# Reading a mixed helical surface: a nanobody against ATPase inhibitor subunit zeta

A surface that mixes hydrocarbon with charge asks two things of a binder. Its nonpolar side chains need close cover, while its polar groups need partners to replace any water they lose. The largely helical site on ATPase inhibitor subunit zeta from Skermanella posed this problem for a 121-residue nanobody. All structures and binding effects described here were computed, and none was measured.

Target sequence, possibly a single domain: MYPSTERQNGIEAQFSLGQQLLFRAQVRRARRLAAWAAGKRRLTPSQASEYADVLVGLQMEPRGNRLIVDRVYLDLVRDGLDMPRALVEREAEHLLTLAEAEIGEAGAPAPRHALA

Starting nanobody: QVQLVESGGGLVQAGGSLRLSCAASGYNFLILMMGWFRQAPGKEREGVAAMRLVSNSPLYADSVKGRFTISRDKGKNTVYLQMDSLKPEDTATYYCAARAVSPDDLVKIHWGQGTQVTVSS

In silico complex, binder last:
């Protein structure tokens, strides 16, 4: 497969360049999902901005797709909104599809780490 | 872009301590993670410690667990590495790194210039 790396090298993986198109789409989706939820939660513009930053951060952690859906779902329920988790999951998937289409139309540079 | 400024390196006896700091600056970037790498002559650069700034979650290499502690200032993009019980094998150039999201939604890695840590026997 690829060379075995010691467990302590996990920090290196966090600071390596990955697939830039996928990351860009995931970040955009996370921001848009945050805005969608902020609207339902009636957050102020400042709160919405902070919420977007939180979701972008969660998106880029391991299992980020799951983390952002879980976080949005729990926040909506906690705020008393009757929202099935599946609906949040569908919205997150929809927004990723839109983000991928938008970024694909604009074109994309080759991933940098593919140079070696 | 994002600029990283390290400080706190120096010469210390084995068993001693040093505290490194790194401040990140840059407009319109969301900094997600900051960390420390080190490189000794003739060796590959290796990760030492990192902090996920959104979740406030630290990560450590096995070789430094229990001896090194990463911390941060609340609400600032500044991290610290407290290095205790230093050994000669900790001698290296220590680099700060940051993982950030640019205004155009790109994930980028930024590196400092490095600070020398020398641990004498």
């Amino acid at each position: 497969m690829y060379p075995s790396t010691e467990r302590q090298n996990g920090i290196e993986a966090q600071f390596s360049l990955g697939q830039q198109l996928l990351f860009r789409a995931q970040v955009r989706r996370a921001r848009r999902l945050a805005a969608w939820a902020a609207g339902k939660r009636r957050l102020t513009p400042s709160q919405a901005s902070e919420y977007a930053d939180v979701l972008v951060g969660l998106q880029m952690e391991p299992r980020g797709n799951r983390l952002i859906v879980d976080r949005v779902y729990l926040d909506l329920v906690r705020d008393g909104l009757d929202m099935p988790r599946a609906l949040v999951e569908r919205e997150a998937e929809h927004l990723l599809t839109l983000a991928e289409a938008e970024i694909g139309e604009a074109g994309a540079p080759a991933p940098r780490h593919a140079l070696a | 872009q994002v600029q990283l400024v390290e400080s706190g390196g120096g010469l210390v006896q084995a068993g001693g301590s040093l505290r490194l700091s790194c401040a990140a600056s840059g407009y319109n970037f969301l900094i997600l993670m900051m960390g420390w790498f080190r490189q000794a002559p003739g060796k590959e650069r290796e990760g030492v410690a990192a902090m996920r700034l959104v979740s406030n979650s630290p990560l450590y290499a096995d070789s430094v667990k229990g001896r090194f502690t990463i911390s941060r200032d609340k609400g600032k993009n500044t991290v610290y590495l407290q290095m205790d019980s230093l050994k000669p094998e900790d001698t290296a150039t220590y680099y700060c790194a940051a993982r950030a999201v640019s205004p155009d939604d790109l994930v980028k890695i930024h590196w400092g210039q490095g600070t020398q840590v020398t641990v004498s026997s």

Numbering runs sequentially along each chain and follows no antibody scheme. Every mutation was in the binder. Each variant was built on and compared with the reference, the best design up to that point.

## 1. K108P

Binder K108, in CDR3, had no lasting contact with the target. Under K108P, predicted affinity barely moved. Proline only grazed target Q20, suggesting that neither side chain contributed much.

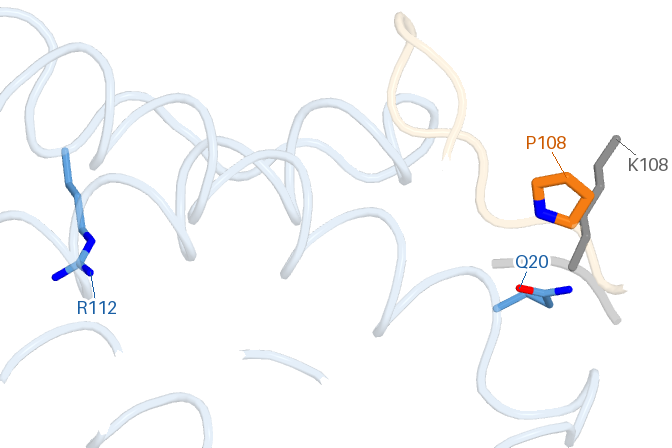
K108P near target Q20 and R112, with the old side chain gray, the new one orange and target residues blue, as in all the close-ups. In every panel, a dashed line is a polar contact in that particular model; the description keeps to bonds found in a majority of the models.

## 2. L30W

In CDR1, L30 lay against target D53 and V56. The prediction for L30W was a decline in affinity. Tryptophan kept those neighbors and reached target G57, so lost contacts did not explain the result. The large, rigid ring may have fitted less comfortably than leucine.

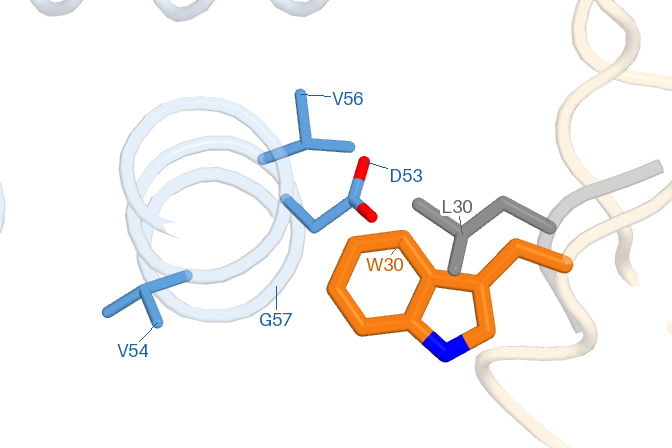
L30W beside target D53, V54, V56 and G57.

## 3. L30Y and V54Y

Tyrosine replaced both L30, which touched target D53 and V56, and CDR2 residue V54, which rested on target G57. The pair was computed to bind much more weakly. Y30 lost target V56, while Y54 added target L58. Hydrogen bonds from binder R52 to target Q14 and from the binder D104 backbone to target R24 disappeared. Aromatic bulk at position 30 was again suspect, but the two mutations could not be separated.

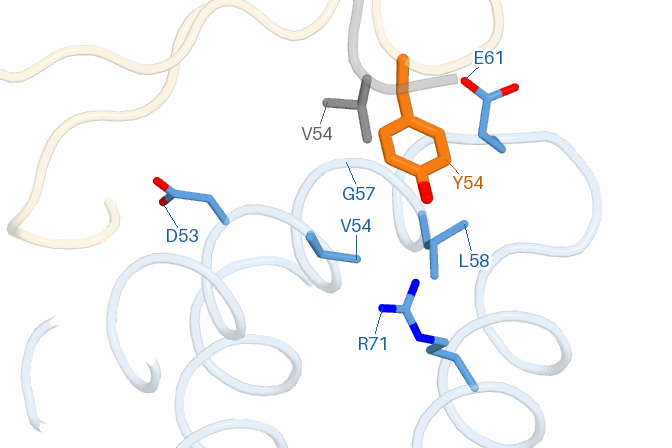
V54Y among target D53, V54, G57, L58, E61 and R71.

## 4. R52Y

CDR2 residue R52 hydrogen-bonded to target Q14 and leaned on target E61 and P62. R52Y was predicted to stabilize the complex. Tyrosine preserved these interactions and also packed against target Q14. Binder V54 reached target L58, the binder S55 backbone bonded to target E61, and binder R99 bonded to target Q14. A stiff ring with a polar tip probably organized this region better than flexible arginine. This variant became the reference.

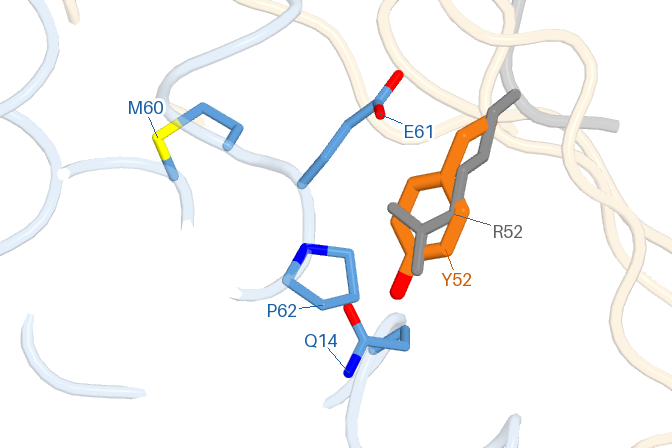
R52Y with target Q14, M60, E61 and P62.

## 5. I109V

I109, in CDR3, packed against target F15. According to the model, I109V left binding essentially unaffected. Valine still reached the ring, so the extra carbon of isoleucine appeared dispensable. The hydrogen bond from binder R99 to target Q14 vanished at no evident cost.

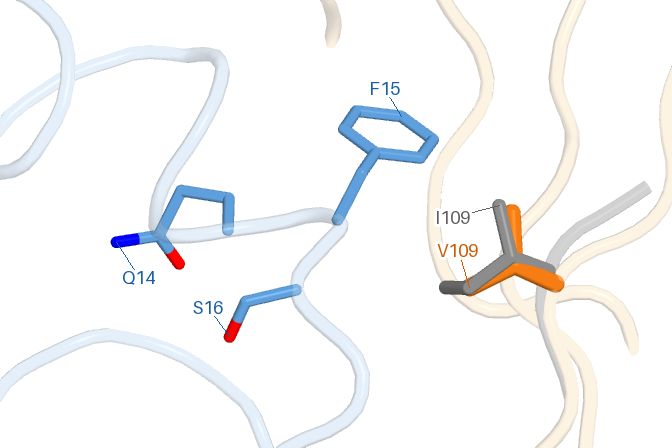
I109V beside target Q14, F15 and S16.

## 6. D105Q

CDR3 residue D105 lay on target V27 and formed salt bridges with target R28 and R31. D105Q kept the modelled affinity about level. Glutamine retained only the packing, and the bonds from binder R99 to target Q14 and binder D104 to target R24 also lapsed. Exposed salt bridges often yield little once desolvation is paid for, which may explain the tolerance.

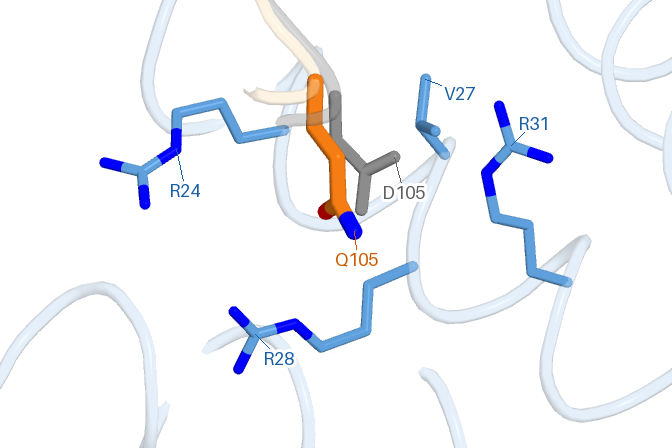
D105Q facing target R24, V27, R28 and R31.

## 7. R99M

R99, in CDR3, donated a hydrogen bond to target Q14. Under R99M, predicted affinity fell sharply. The model found no reliable docking arrangement, so no new contacts could be assigned. Variants 5 and 6 had lost the same bond harmlessly, implying that arginine supplied something more, perhaps its charge or shape.

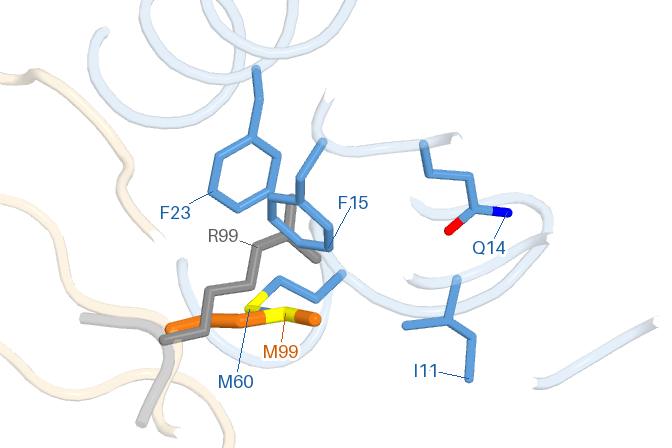
R99M with target I11, Q14, F15, F23 and M60.

## 8. Y52W and R99E

Binder Y52 and R99 both hydrogen-bonded to target Q14, and Y52 also packed against target Q14, E61 and P62. The forecast for Y52W with R99E was a steep decline in affinity. W52 kept target E61 and P62 but lost Q14, and E99 found no stable partner. The nanobody shifted, with its M33 and F37 leaving target F15. Removing R99 might have sufficed to cause this, although tryptophan's share remained unknown.

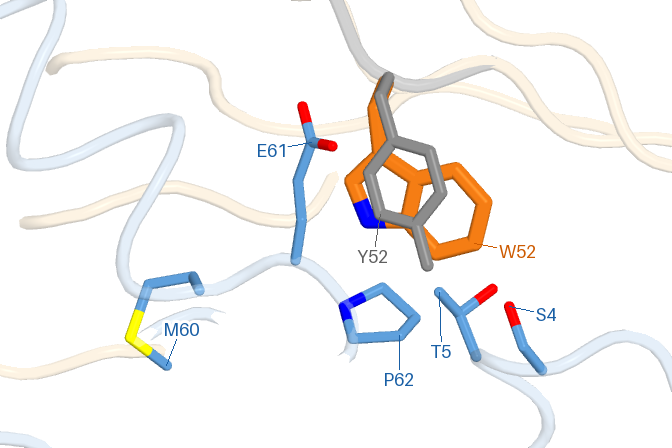
Y52W near target S4, T5, M60, E61 and P62, with the reference overlaid on the variant's pose.

## 9. L106D and I109L

In CDR3, L106 packed against target R24, and I109 against target F15. Computed binding was about the same with L106D and I109L. D106 formed a salt bridge with target R24, and L109 touched target F15 and L17. However, the binder D104 backbone lost its bond to target R24, as did binder R99 to target Q14. Gains and losses may have cancelled.

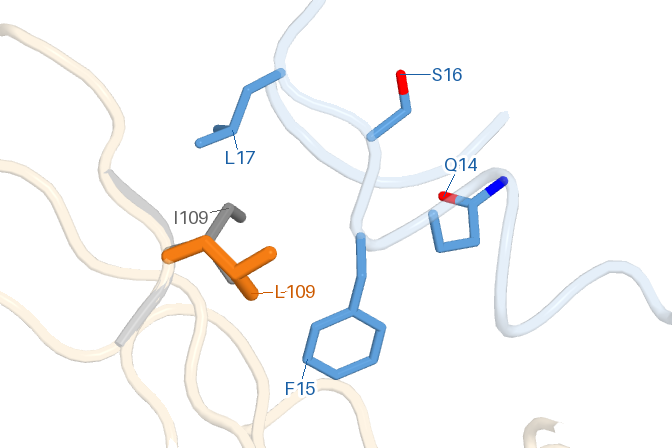
I109L beside target Q14, F15, S16 and L17.

## 10. L59T

CDR2 residue L59 rested on target I11. L59T was predicted to leave the complex about as stable as before. The smaller, more polar threonine maintained the contact, suggesting that modest cover was enough.

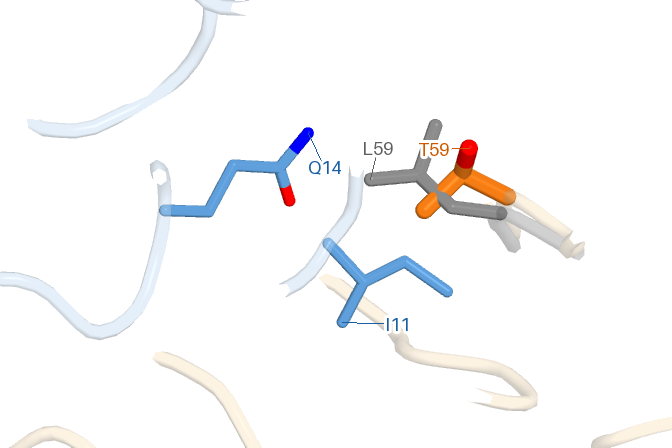
L59T next to target I11 and Q14.

## 11. S102D

S102, in CDR3, only brushed target R31. According to the model, S102D increased binding. Aspartate also barely reached that arginine, so direct contacts did not account for the gain. Longer-range attraction to target R24, R28 and R31 was one possibility, and a better-set loop was another. S102D joined R52Y in the reference.

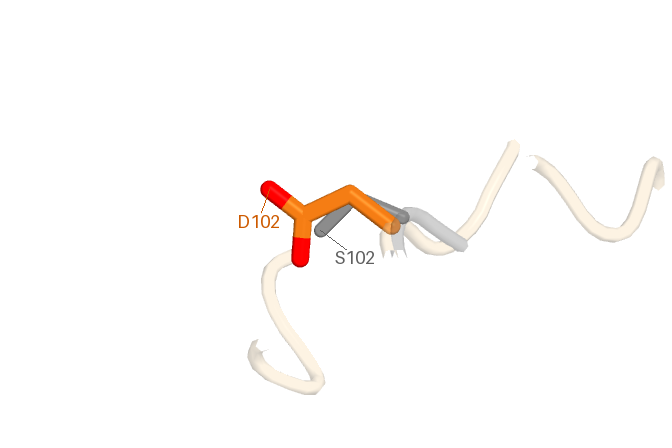
S102D, with no target residue near enough to be drawn.

## 12. N28G

N28, in CDR1, made no persistent contact with the target. N28G kept predicted affinity roughly unchanged. Glycine likewise made none, as suited a position outside the interface. Elsewhere, binder R99 gained a hydrogen bond to the target M60 backbone, and binder D105 stopped packing against target R28.

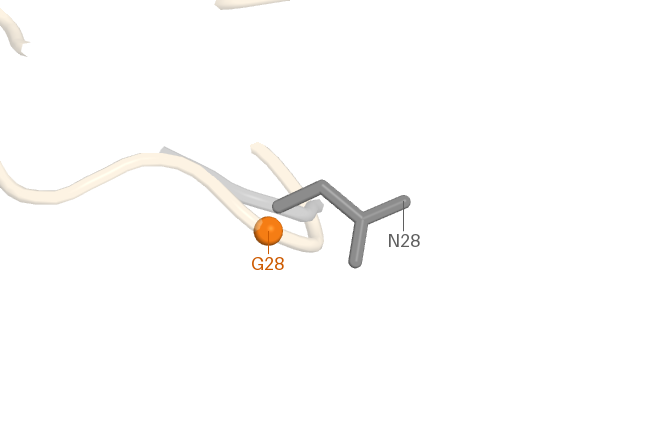
N28G, with no target residue within drawing range.

## 13. L32F

CDR1 residue L32 touched target V56 and M60. Under L32F, modelled affinity hardly moved. Phenylalanine kept target M60 but gave up V56, and binder D105 again lost its packing on target R28. The larger ring apparently offered no better cover for this nonpolar patch.

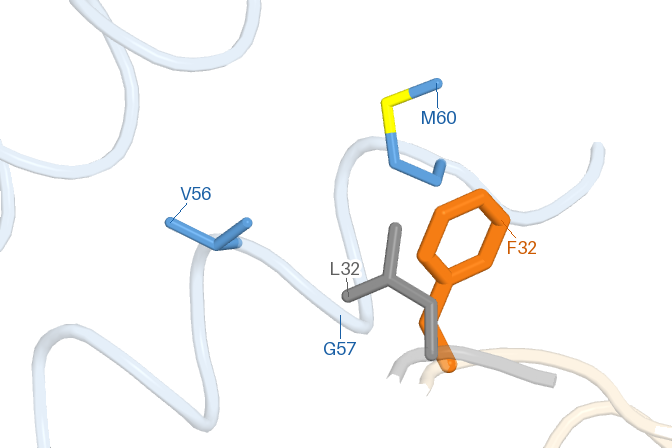
L32F against target V56, G57 and M60.

## 14. K108R

In the current reference, K108 just skimmed target L17. The affinity prediction for K108R showed no real departure from the reference. Arginine settled on no partner, consistent with the peripheral role suggested by K108P.

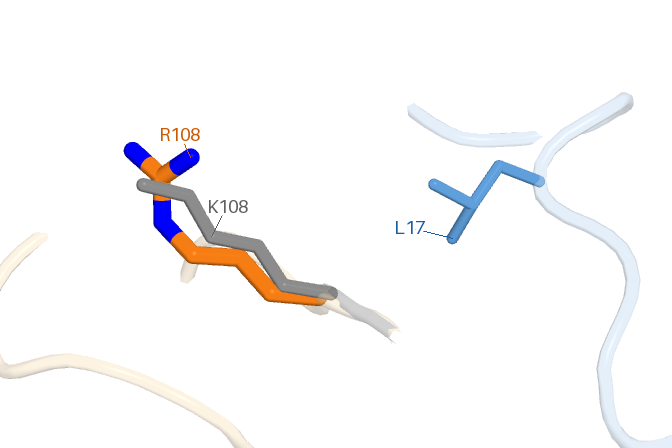
K108R near target L17.

## 15. R99M

R99 now bonded to the backbone of target Q14 and packed against target F15. In this background, R99M was computed to bind far more weakly. Methionine touched target M60 in a displaced complex, where binder F37 lost target E12, binder A50 lost target F15, and binder Y52 lost its bond to target Q14. Together with variants 7 and 8, this suggested that R99 held the nanobody in register.

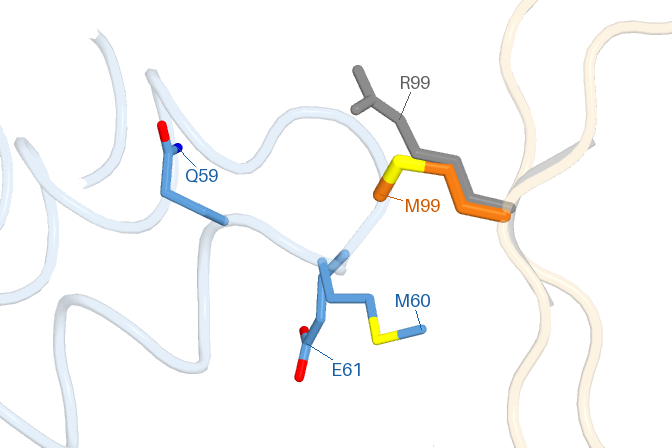
R99M near target Q59, M60 and E61, with the reference overlaid on the variant's pose.

## 16. L106R and K108S

L106 lay against target R24, while K108 grazed target L17. L106R with K108S was predicted to stabilize the complex. R106 packed on target R24 despite their like charges, S108 had no regular partner, and binder D104 gained a salt bridge with target R28. Arginines can stack, and the loop may have presented D104 more favorably, but neither mutation was tested alone. Both entered the reference.

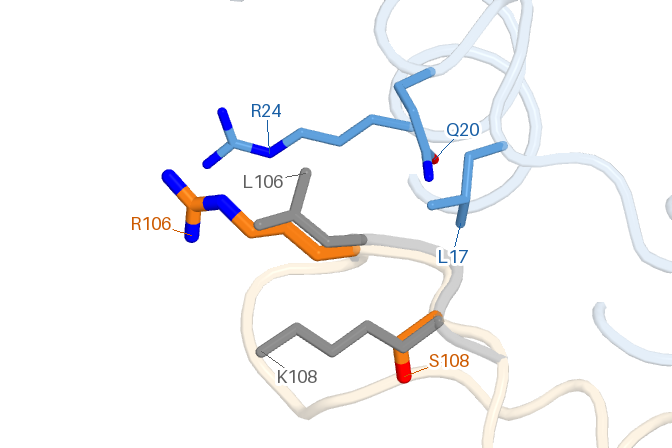
L106R and K108S with target L17, Q20 and R24.

## 17. S55R and L59I

In CDR2, S55 hydrogen-bonded to target E61 through both backbone and side chain, and L59 touched target I11. According to the model, S55R with L59I left binding largely unaffected. R55 formed a salt bridge with target E61 and packed against it and target L58 and L67. I59 kept target I11, while binder R99 lost a bond to target Q14. The new contacts probably only replaced what was surrendered.

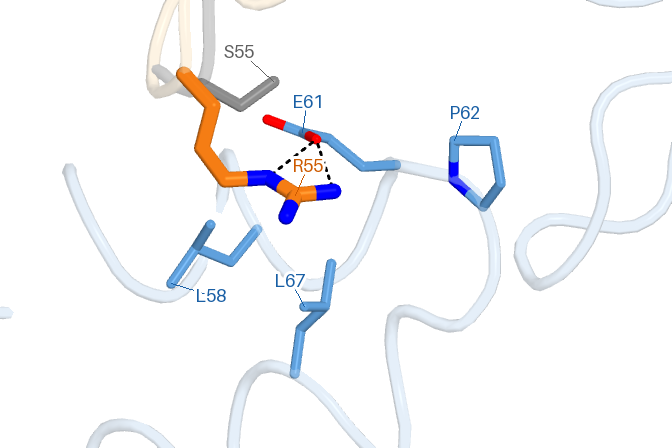
S55R among target L58, E61, P62 and L67.

## 18. A98V and D105N

CDR3 residue A98 scarcely touched target F15, whereas D105 packed on target V27 and R28 and paired with the charges of target R28 and R31. A98V with D105N lowered the predicted affinity. V98 remained marginal, and N105 kept target V27 and hydrogen-bonded to R31. Its salt bridges were gone, as were those from binder D104 to target R24 and R28. Since D105Q had been tolerated earlier, lost charge at 105 was an incomplete explanation. The disturbance of D104 or the added bulk at 98 may have mattered.

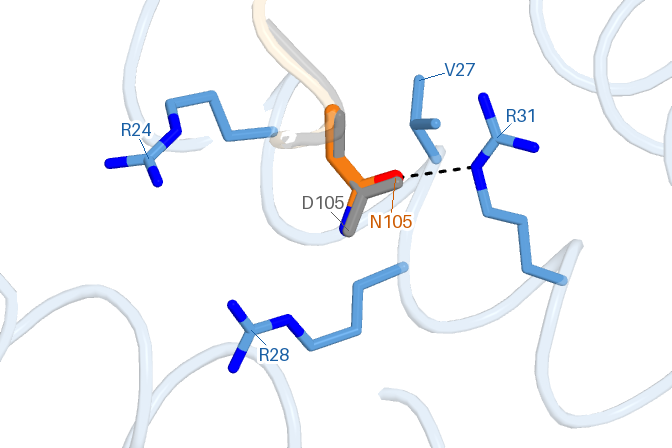
D105N facing target R24, V27, R28 and R31.

## 19. L59M

L59 still rested on target I11. Under L59M, predicted affinity stayed about where it was. Methionine kept that contact and added target G10. As with threonine and isoleucine, the exact shape seemed to matter little.

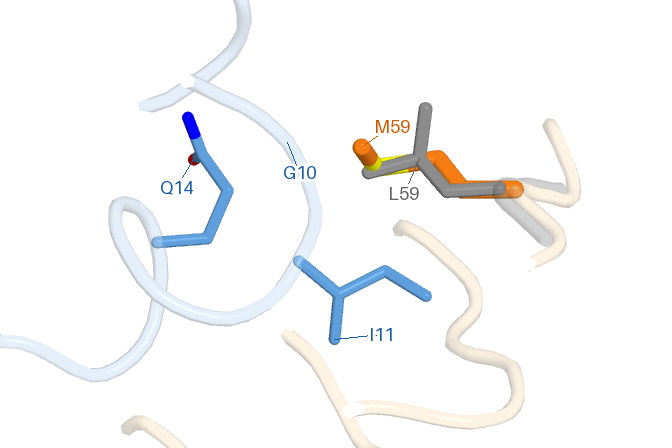
L59M beside target G10, I11 and Q14.

## The resulting design

The best design was variant 16, carrying R52Y, S102D, L106R and K108S. It was predicted to bind far better than the starting nanobody, and its interface was modelled with confidence.

Final sequence: QVQLVESGGGLVQAGGSLRLSCAASGYNFLILMMGWFRQAPGKEREGVAAMYLVSNSPLYADSVKGRFTISRDKGKNTVYLQMDSLKPEDTATYYCAARAVDPDDRVSIHWGQGTQVTVSS

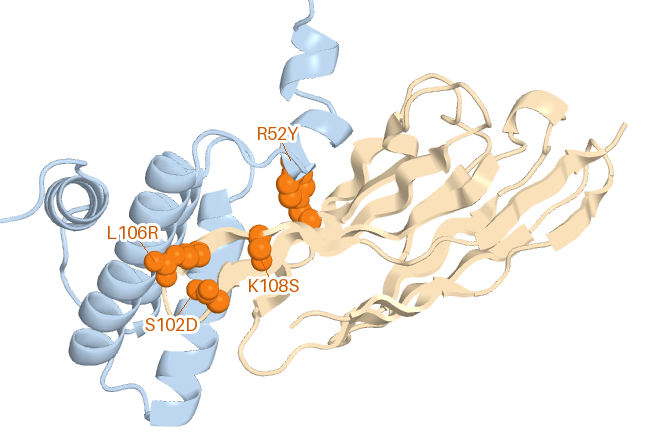
The final complex, with the target pale blue, the binder pale orange and side chains that differ from the start shown as orange spheres.

## What the predictions favored

The center of the site was target Q14 and F15. Nonpolar binder residues M33, F37, A50, A97 and I109 surrounded F15, while Y52 and R99 hydrogen-bonded to Q14. The predictions favored tyrosine over arginine at 52. They depended most clearly on arginine at 99, since every variant lacking it suffered a large predicted loss and a shifted or uncertain pose.

At the basic patch of target R24, R28 and R31, the predictions favored an acidic CDR3, with aspartate at 102 alongside D104 and D105. Charge matching alone was an unreliable guide, however. D105Q was tolerated, the variant with D106 gained nothing, and R106 paired with S108 improved predicted binding.

Around target V56 and G57, the predictions favored keeping the binder's aliphatic L30 and V54, and disfavored tryptophan at 30 or tyrosines at both. The combination of A98V and D105N was also one to avoid. Binder positions 28, 32, 55, 59, 108 and 109 accepted the substitutions tried, and additional contacts there did not by themselves bring tighter predicted binding.